The target is a glycoside hydrolase family 104 protein from Paracoccaceae.

Target sequence: MPREAILRIEGGDARARLRSLIASAEVGRAGYDAIQHGARRRPSEAPTRMTIGQIFDWVARTPGQPHAIGRYQFIPPTLRNLVRRSGLSRDTRFSPAVQDHLADLLLADAGIARFESGRLGRRDFMNNLARIWAGLPSSSGRSHYHGVAGNRATISWVSFERGMDAIYR

Starting minibinder sequence: DDDDDDLDDIFDLLDDIDDKEARAMFKKFIKEFGFSKSNGGDSIITFQSFMRMAYQILGFDEDFLQRLLKEFEKQ

The predicted pose of the binder on its target:
């Protein structure tokens, strides 16, 4: 029987708590300094001590391996897109606050404002989140990326629903 | 109605993928997510999903990902 990740629903507001749920599914206890397990050639410094420029330099120097990085497991094309949209420079440190800000842009893309105003249903919002994060299940009960490079959801749909209830009661 | 050249161009790029299983998975992903230029306010979600799947299937081939991104940005 596969074991589910332990959800940690922590934070002072709903969005912080939702980020905590997502992080639990994506990286567990590794947190803001998480690097994808398959990355054989790791950076010499922890992600939170690197600049955005240094992260992209690492990606360029280490082709042919996965590069998902940080609390929300940003892959290089996503990180590039978010940095461009946020106006952050290459000199910006990849701090917890920066990582949280970039995650909030992805939450906006998933329709969090429409969800919180009642104009997007919870099931549809959860499916949007599952399209962004491979660790989250879709309403089918599986990750959208199931079977691709060994990906699978780390929590059940029921656990995901219960976590959402705890956040958005 | 069904004259979306964006999908044809993307499918043509997918023919460059030598791995038949990977190609089939990527085509299934595109159909599952309903990739469409009429995906207005959800286009950012489609971009993130498309790039994550391409990234995972294609073994982190940056040059091919850039070609896919350019084609995606045409809509």
């Amino acid at each position: 029987m596969p074991r589910e990740a332990i959800l940690r629903i922590e934070g002072g507001d709903a969005r912080a708590r939702l980020r905590s749920l997502i992080a639990s599914a994506e990286v567990g206890r590794a947190g803001y300094d998480a690097i994808q397990h398959g990355a054989r050639r790791r950076p010499s410094e922890a992600p939170t001590r690197m600049t955005i420029g240094q992260i992209f330099d690492w990606v360029a120097r280490t082709p042919g391996q996965p590069h998902a990085i940080g609390r929300y497991q940003f892959i290089p094309p996503t990180l590039r897109n978010l940095v461009r949209r946020s106006g952050l420079s290459r000199d910006t440190r990849f701090s917890p606050a920066v990582q949280d800000h970039l995650a909030d842009l992805l939450l906006a893309d998933a329709g969090i404002a429409r969800f919180e105003s009642g104009r997007l249903g919870r099931r549809d919002f959860m499916n949007n989140l599952a399209r962004i994060w491979a660790g989250l299940p879709s309403s089918s009960g599986r990750s959208h990326y199931h079977g691709v490079a060994g990906n699978r959801a780390t929590i059940s749909w029921v656990s995901f629903e219960r976590g959402m209830d705890a956040i958005y009661r | 109605d069904d004259d979306d050249d964006d999908l044809d161009d993307i499918f043509d790029l997918l023919d460059d993928i030598d791995d038949k299983e990977a190609r089939a998975m990527f085509k299934k992903f595109i159909k599952e997510f309903g990739f469409s230029k009429s995906n207005g306010g959800d286009s950012i979600i489609t971009f993130q999903s498309f790039m994550r799947m391409a990234y995972q299937i294609l073994g982190f081939d940056e040059d091919f990902l850039q070609r896919l991104l350019k084609e995606f940005e045409k809509q």

All structures and binding effects described here are computed, and none has been measured.

## Trial 1: Position 53

Methionine 53, in the binder's third helix, rests against the target's Tyr145 and Val148 and is mutated to leucine. The mutation is predicted to disfavor binding, and the starting design is retained. No reliable bound structure emerges. Branched leucine may fit less easily than flexible methionine in this setting.

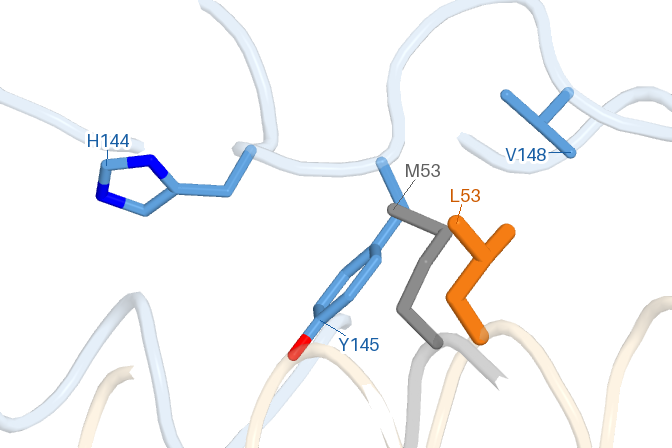
Methionine 53 to leucine near the target's His144, Tyr145 and Val148, with the old side chain gray, the new one orange and target residues blue. Only one of the repeated predictions is pictured each time, with dashes for its possible hydrogen bonds; the discussion ignores those that don't recur across predictions.

## Trial 2: Positions 16 and 60

Aspartate 16, in the first helix and without lasting target contact, becomes glutamate. Phenylalanine 60, a loop residue lying on the target's Gln65 and Pro66, becomes tyrosine. The predicted verdict is improvement, and both mutations carry forward.

Glu16 makes no lasting contact either, while Tyr60 keeps both partners and adds the target's Gly64. Broader coverage of that loop is a plausible reason, although neither mutation is tested alone.

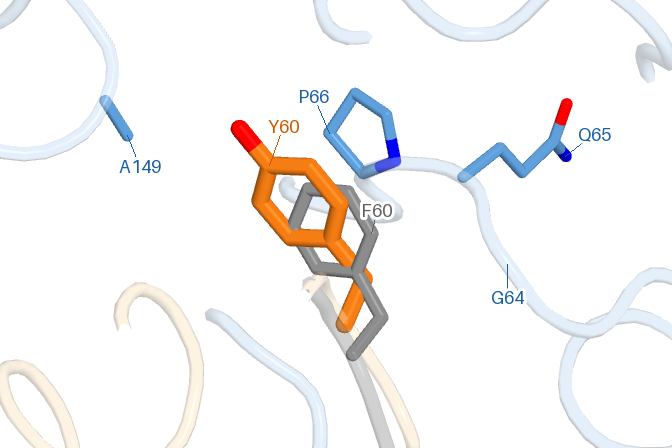
Phenylalanine 60 to tyrosine, with the target's Gly64, Gln65 and Pro66.

## Trial 3: Position 56

Glutamine 56, in the third helix, touches the target's Val148 and hydrogen-bonds to its Asn151. Mutating it to proline seems to enhance predicted affinity, and this becomes the best design so far.

Pro56 gives up the hydrogen bond but lies against both Val148 and Ala149, and the binder's Tyr55 gains contact with the target's Pro66. Proline often disrupts helices, but here its compact, nonpolar ring probably suits the small hydrophobic patch.

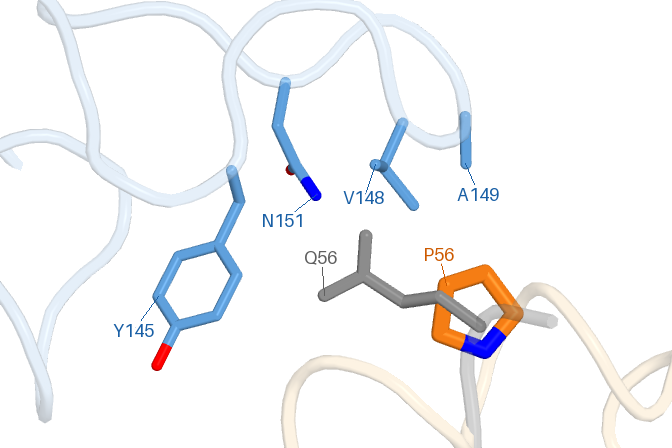
Glutamine 56 to proline, with the target's Val148, Ala149 and Asn151.

## Trial 4: Positions 46 and 62

Threonine 46, in the third helix and without a regular target partner, becomes glutamine. Glutamate 62, in the fourth helix, touches the target's Val59 and forms a salt bridge with its Arg80; it becomes leucine. With these mutations, we expect roughly steady binding, and neither is kept.

Gln46 finds no regular partner, while Leu62 settles against the target's Phe56, Pro76 and Pro77. Hydrophobic contact may compensate for the lost charge pair.

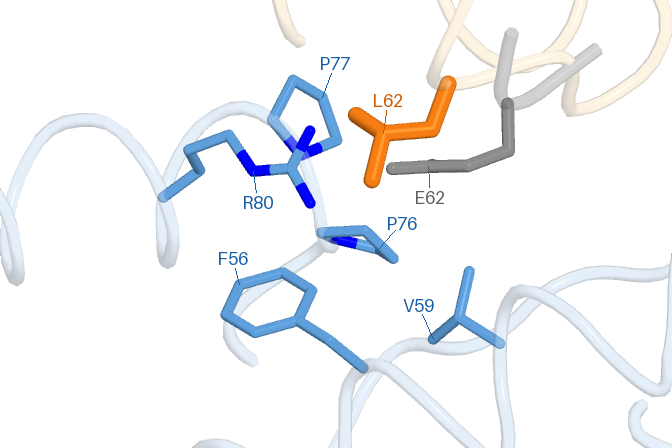
Glutamate 62 to leucine, with the target's Phe56, Val59, Pro76, Pro77 and Arg80.

## Trial 5: Positions 55 and 62

Tyrosine 55, in the third helix, touches the target's Pro66, Ile75 and Pro76 and hydrogen-bonds to the backbone of its His67. It is mutated to alanine, as is glutamate 62, the partner of the target's Val59 and Arg80. Predicted binding is far lower, and the pair is discarded.

The complex cannot be modelled with confidence. Alanine supplies neither tyrosine's broad ring and hydroxyl nor glutamate's charge, so two likely anchors disappear together, and their separate costs are unknown.

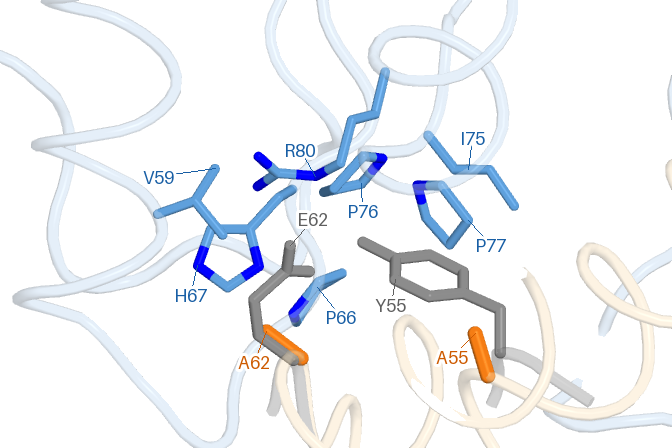
Tyrosine 55 and glutamate 62 to alanine, with target residues including Pro66, His67, Ile75, Pro76 and Arg80.

## Trial 6: Positions 42 and 57

Aspartate 42, in a loop that grazes the target's Asp109 and Arg114, becomes tyrosine. Isoleucine 57, in the third helix against the target's Val148, becomes valine. The resulting binder is predicted to rank far below the best design so far and is set aside.

Neither new residue holds a target contact, and the binder's Tyr55 loses its backbone hydrogen bond to the target's His67. Removing a negative charge near Arg114 and altering the fit against Val148 could each contribute.

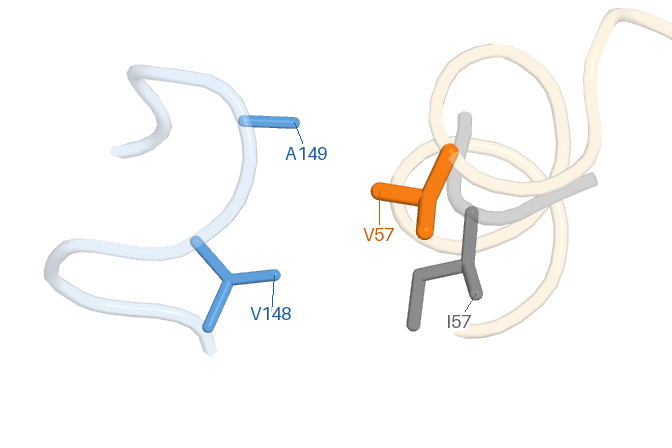
Isoleucine 57 to valine, with the target's Val148 and Ala149.

## Trial 7: Position 73

Glutamate 73, in the fourth helix, lies against the target's Arg84 in a salt bridge and is mutated to asparagine. This strongly disfavors binding in the prediction, so glutamate stays.

Asn73 has no consistent partner, and farther away the binder's Tyr55 and Ile57 also lose contacts. Shorter and uncharged, asparagine probably cannot hold this end of the helix against the arginine.

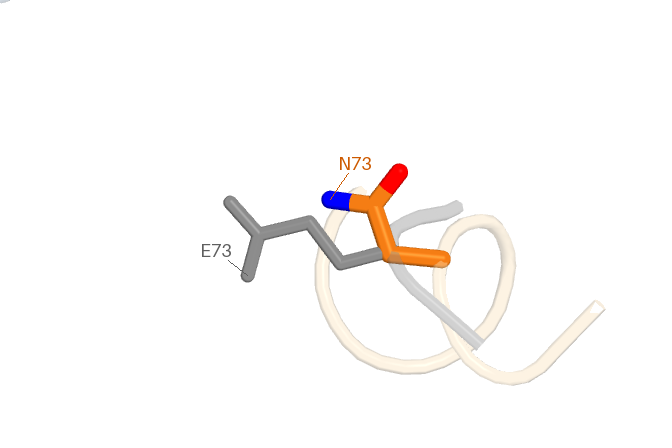
Glutamate 73 to asparagine, with the old binder overlaid on the new pose and no target residue near enough to draw.

## Trial 8: Position 66

Glutamine 66, also in the fourth helix, leans on the target's Arg80 and is mutated to tryptophan. The computed verdict is impairment, and the mutation is dropped.

Tryptophan can stack against arginine, but Trp66 establishes no lasting contact. Its large, rigid ring may be harder to accommodate beside Arg80 than a smaller polar group.

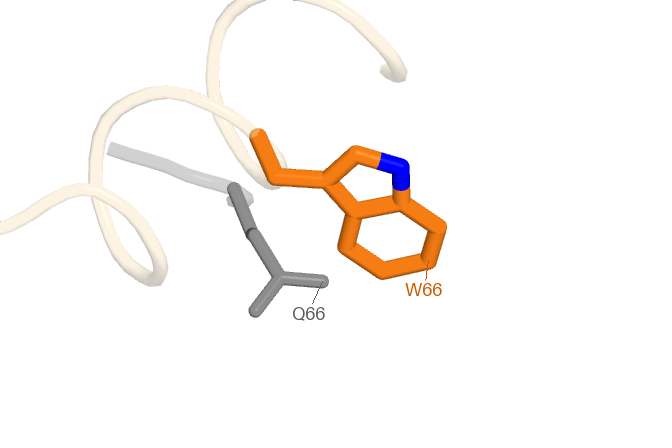
Glutamine 66 to tryptophan, with the old binder overlaid on the new pose and no target residue near enough to draw.

## Trial 9: Position 49

Serine 49, in the third helix, hydrogen-bonds to the target's Tyr145. Mutating it to histidine appears to enhance modelled affinity, giving a new best design so far.

His49 lies against the target's Arg131 and Tyr145, with a backbone hydrogen bond to the latter. The binder's Ile45 also regains contact with the target's Asn128. The imidazole ring probably fills space that serine leaves open, while remaining polar enough for these neighbors.

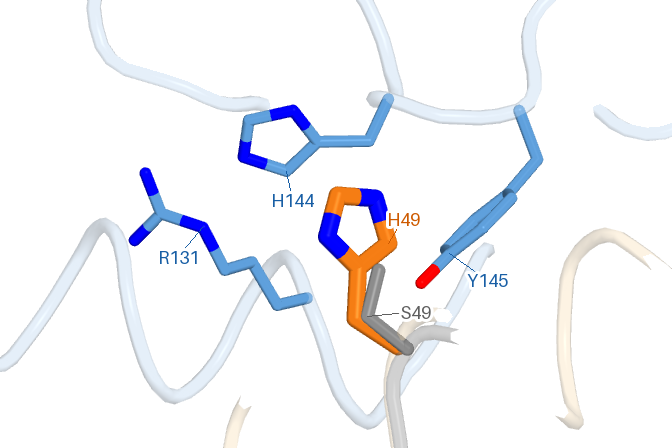
Serine 49 to histidine, with the target's Arg131, His144 and Tyr145.

## Trial 10: Positions 45 and 47

In the third helix, isoleucine 45 touches the target's Asn128, Arg131 and Ile132, and phenylalanine 47 touches its Asn81. They become leucine and methionine, respectively. With both introduced, we see tighter predicted binding, and both carry forward.

Each keeps its predecessor's partners, while the binder's Arg52 gains contact with the target's Ile75, and its Leu69 with Asn81. Leucine and methionine both suit helices and may let the surfaces settle closer, but the credit cannot be divided.

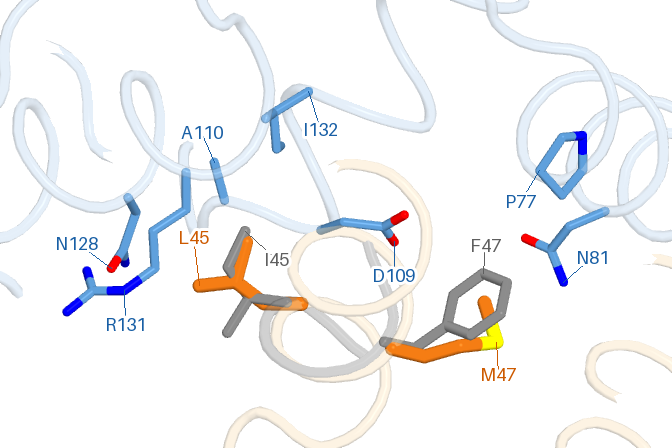
Isoleucine 45 to leucine and phenylalanine 47 to methionine, with target residues including Asn81, Asn128, Arg131 and Ile132.

## Trial 11: Positions 60 and 62

Tyrosine 60 covers the target's Gly64, Gln65 and Pro66, while glutamate 62 meets its Val59 and Arg80. Both become glutamine. Computed binding is much lower, and neither mutation is retained.

Gln60 only brushes Gly64, and Gln62 scarcely reaches Val59, Pro76 and Arg80. The binder's Asp42 also loses a salt bridge to the target's Arg114. Glutamine offers no aromatic face at 60, and neither a charge nor leucine's hydrophobic surface at 62; either shortfall could matter.

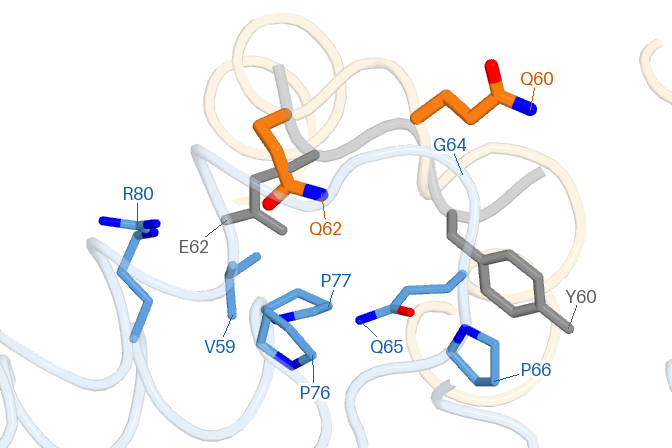
Tyrosine 60 and glutamate 62 to glutamine, with target residues including Val59, Gly64, Gln65, Pro66 and Arg80.

## Trial 12: Position 51

Methionine 51, in the middle of the third helix, rests on the target's Pro77 and is mutated to leucine. The binder is expected to rank far below the best design so far, so methionine stays.

Leu51 still touches Pro77, but the binder's Met47, His49 and Tyr55 each lose an interaction. Leucine's branching may shift how the helix sits, although the local contact alone does not explain so large an effect.

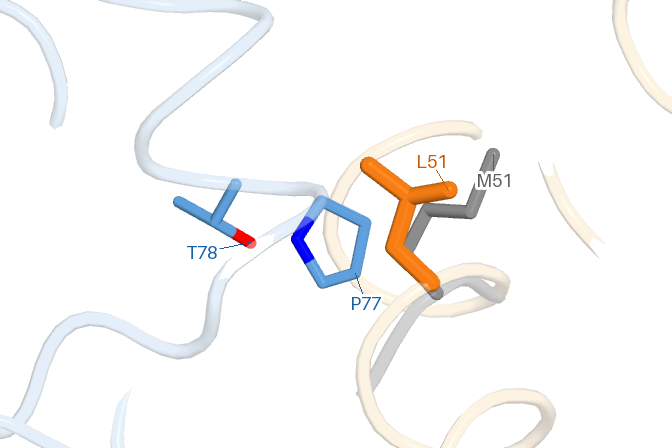
Methionine 51 to leucine, with the target's Pro77 and Thr78.

## Trial 13: Position 44

Isoleucine 44, early in the third helix, lies against the target's Asp109 and becomes asparagine. This is predicted to disfavor binding and is not adopted.

Asn44 still touches Asp109, but the binder's Gln48 loses its hydrogen bond to that aspartate, and its Met47 leaves the target's Asn81. Isoleucine's nonpolar bulk may help position these neighbors, even though its own partner is charged.

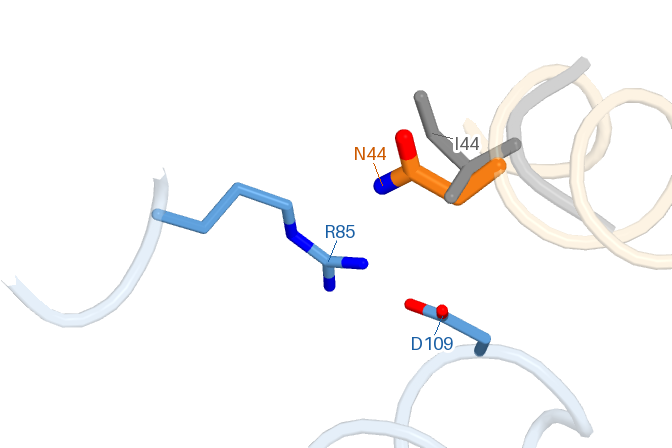
Isoleucine 44 to asparagine, with the target's Arg85 and Asp109.

## Trial 14: Position 29

Phenylalanine 29, in the second helix, has no persistent target contact and is mutated to leucine. The predicted verdict is severe impairment, and phenylalanine is kept.

Leu29 does not engage the target either, so direct contacts offer no explanation. The ring may support the binder's own fold, which would fit the interactions lost by its Met47, His49 and Tyr55.

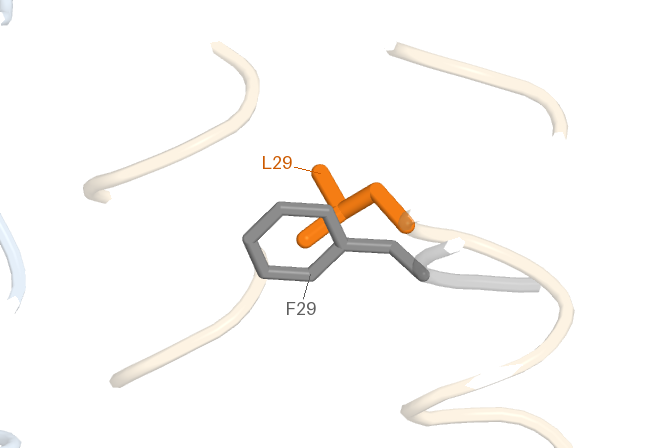
Phenylalanine 29 to leucine, with the old binder overlaid on the new pose and no target residue near enough to draw.

## Trial 15: Positions 53 and 66

Methionine 53, now touching only the target's Tyr145, becomes leucine, and glutamine 66, against the target's Arg80, becomes aspartate. The pair seems to leave predicted affinity about intact, and the best design so far stands.

Leu53 keeps Tyr145, while Asp66 keeps Arg80 and forms a salt bridge with the target's Arg84. However, the binder's Glu73 no longer lies against Arg84, and its Lys70 brings a like charge close to it. Gains and losses may cancel, or the mutations adopted since trial 1 may make Leu53 easier to tolerate.

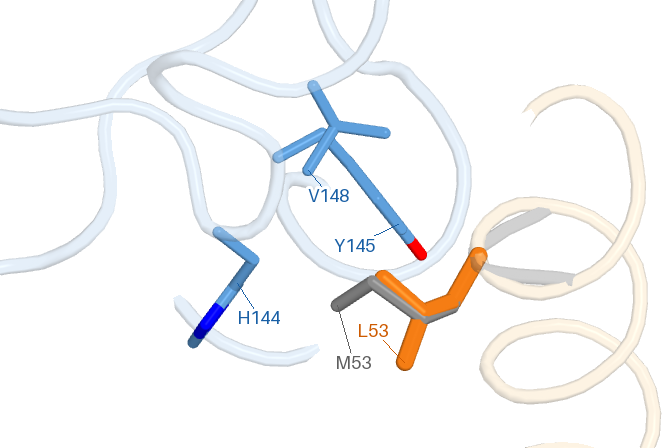
Methionine 53 to leucine, with the target's His144, Tyr145 and Val148.

## Trial 16: Positions 44 and 57

Isoleucine 44, against the target's Asp109, becomes asparagine, and isoleucine 57, against its Val148, becomes leucine. With these mutations, we expect much looser binding, and both are discarded.

Asn44 behaves as in trial 13, and Leu57 loses Val148. The drop exceeds that for Asn44 alone, suggesting that position 57 depends on isoleucine's particular shape, since valine also misses this contact.

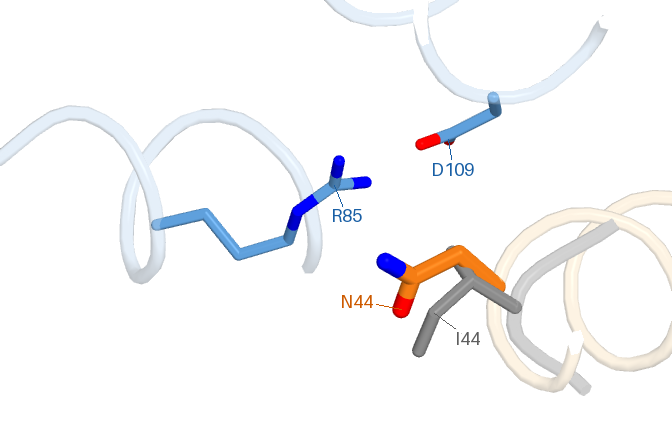
Isoleucine 44 to asparagine, with the target's Arg85 and Asp109.

## The resulting design

The best design overall comes from trial 10 and carries Glu16, Leu45, Met47, His49, Pro56 and Tyr60. It is predicted to bind far better than the starting design, with a confidently modelled interface.

Final sequence: DDDDDDLDDIFDLLDEIDDKEARAMFKKFIKEFGFSKSNGGDSILTMQHFMRMAYPILGYDEDFLQRLLKEFEKQ

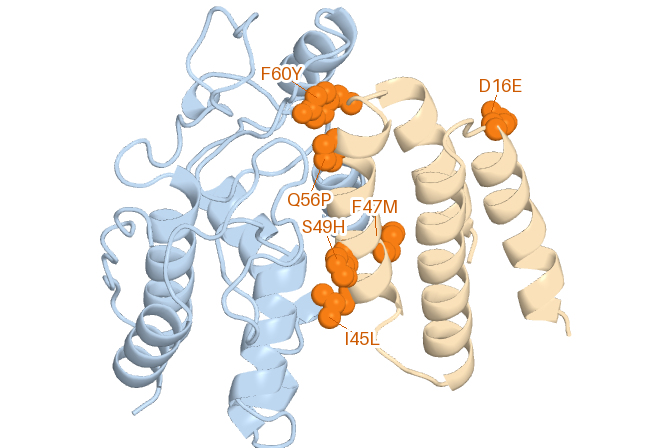
The whole final complex, with the target pale blue, the binder pale orange and side chains that differ from the start as orange spheres.

## What the target wants

The predictions favor an interface built on the binder's third helix. It carries nonpolar side chains at 44, 45 and 47, histidine at 49 against the target's Arg131 and Tyr145, and methionine at 51 on the target's Pro77. Proline at 56 and isoleucine at 57 cover the target's Val148. The binder's Gln48 and Arg52 supply hydrogen bonds, though neither is varied.

Aromatic side chains appear favored at binder positions 55 and 60, around the target's Pro66. Acidic residues at 42, 62 and 73 pair with the target's Arg114, Arg80 and Arg84, respectively. The evidence is clearest for 73, while leucine seems an acceptable alternative at 62.

The predictions argue against stripping away these rings and charges without replacement contacts, and against asparagine at 44 or tryptophan at 66. Even conservative hydrophobic swaps deserve caution at 51, at 57 and at 29, where phenylalanine seems to matter without holding a target contact.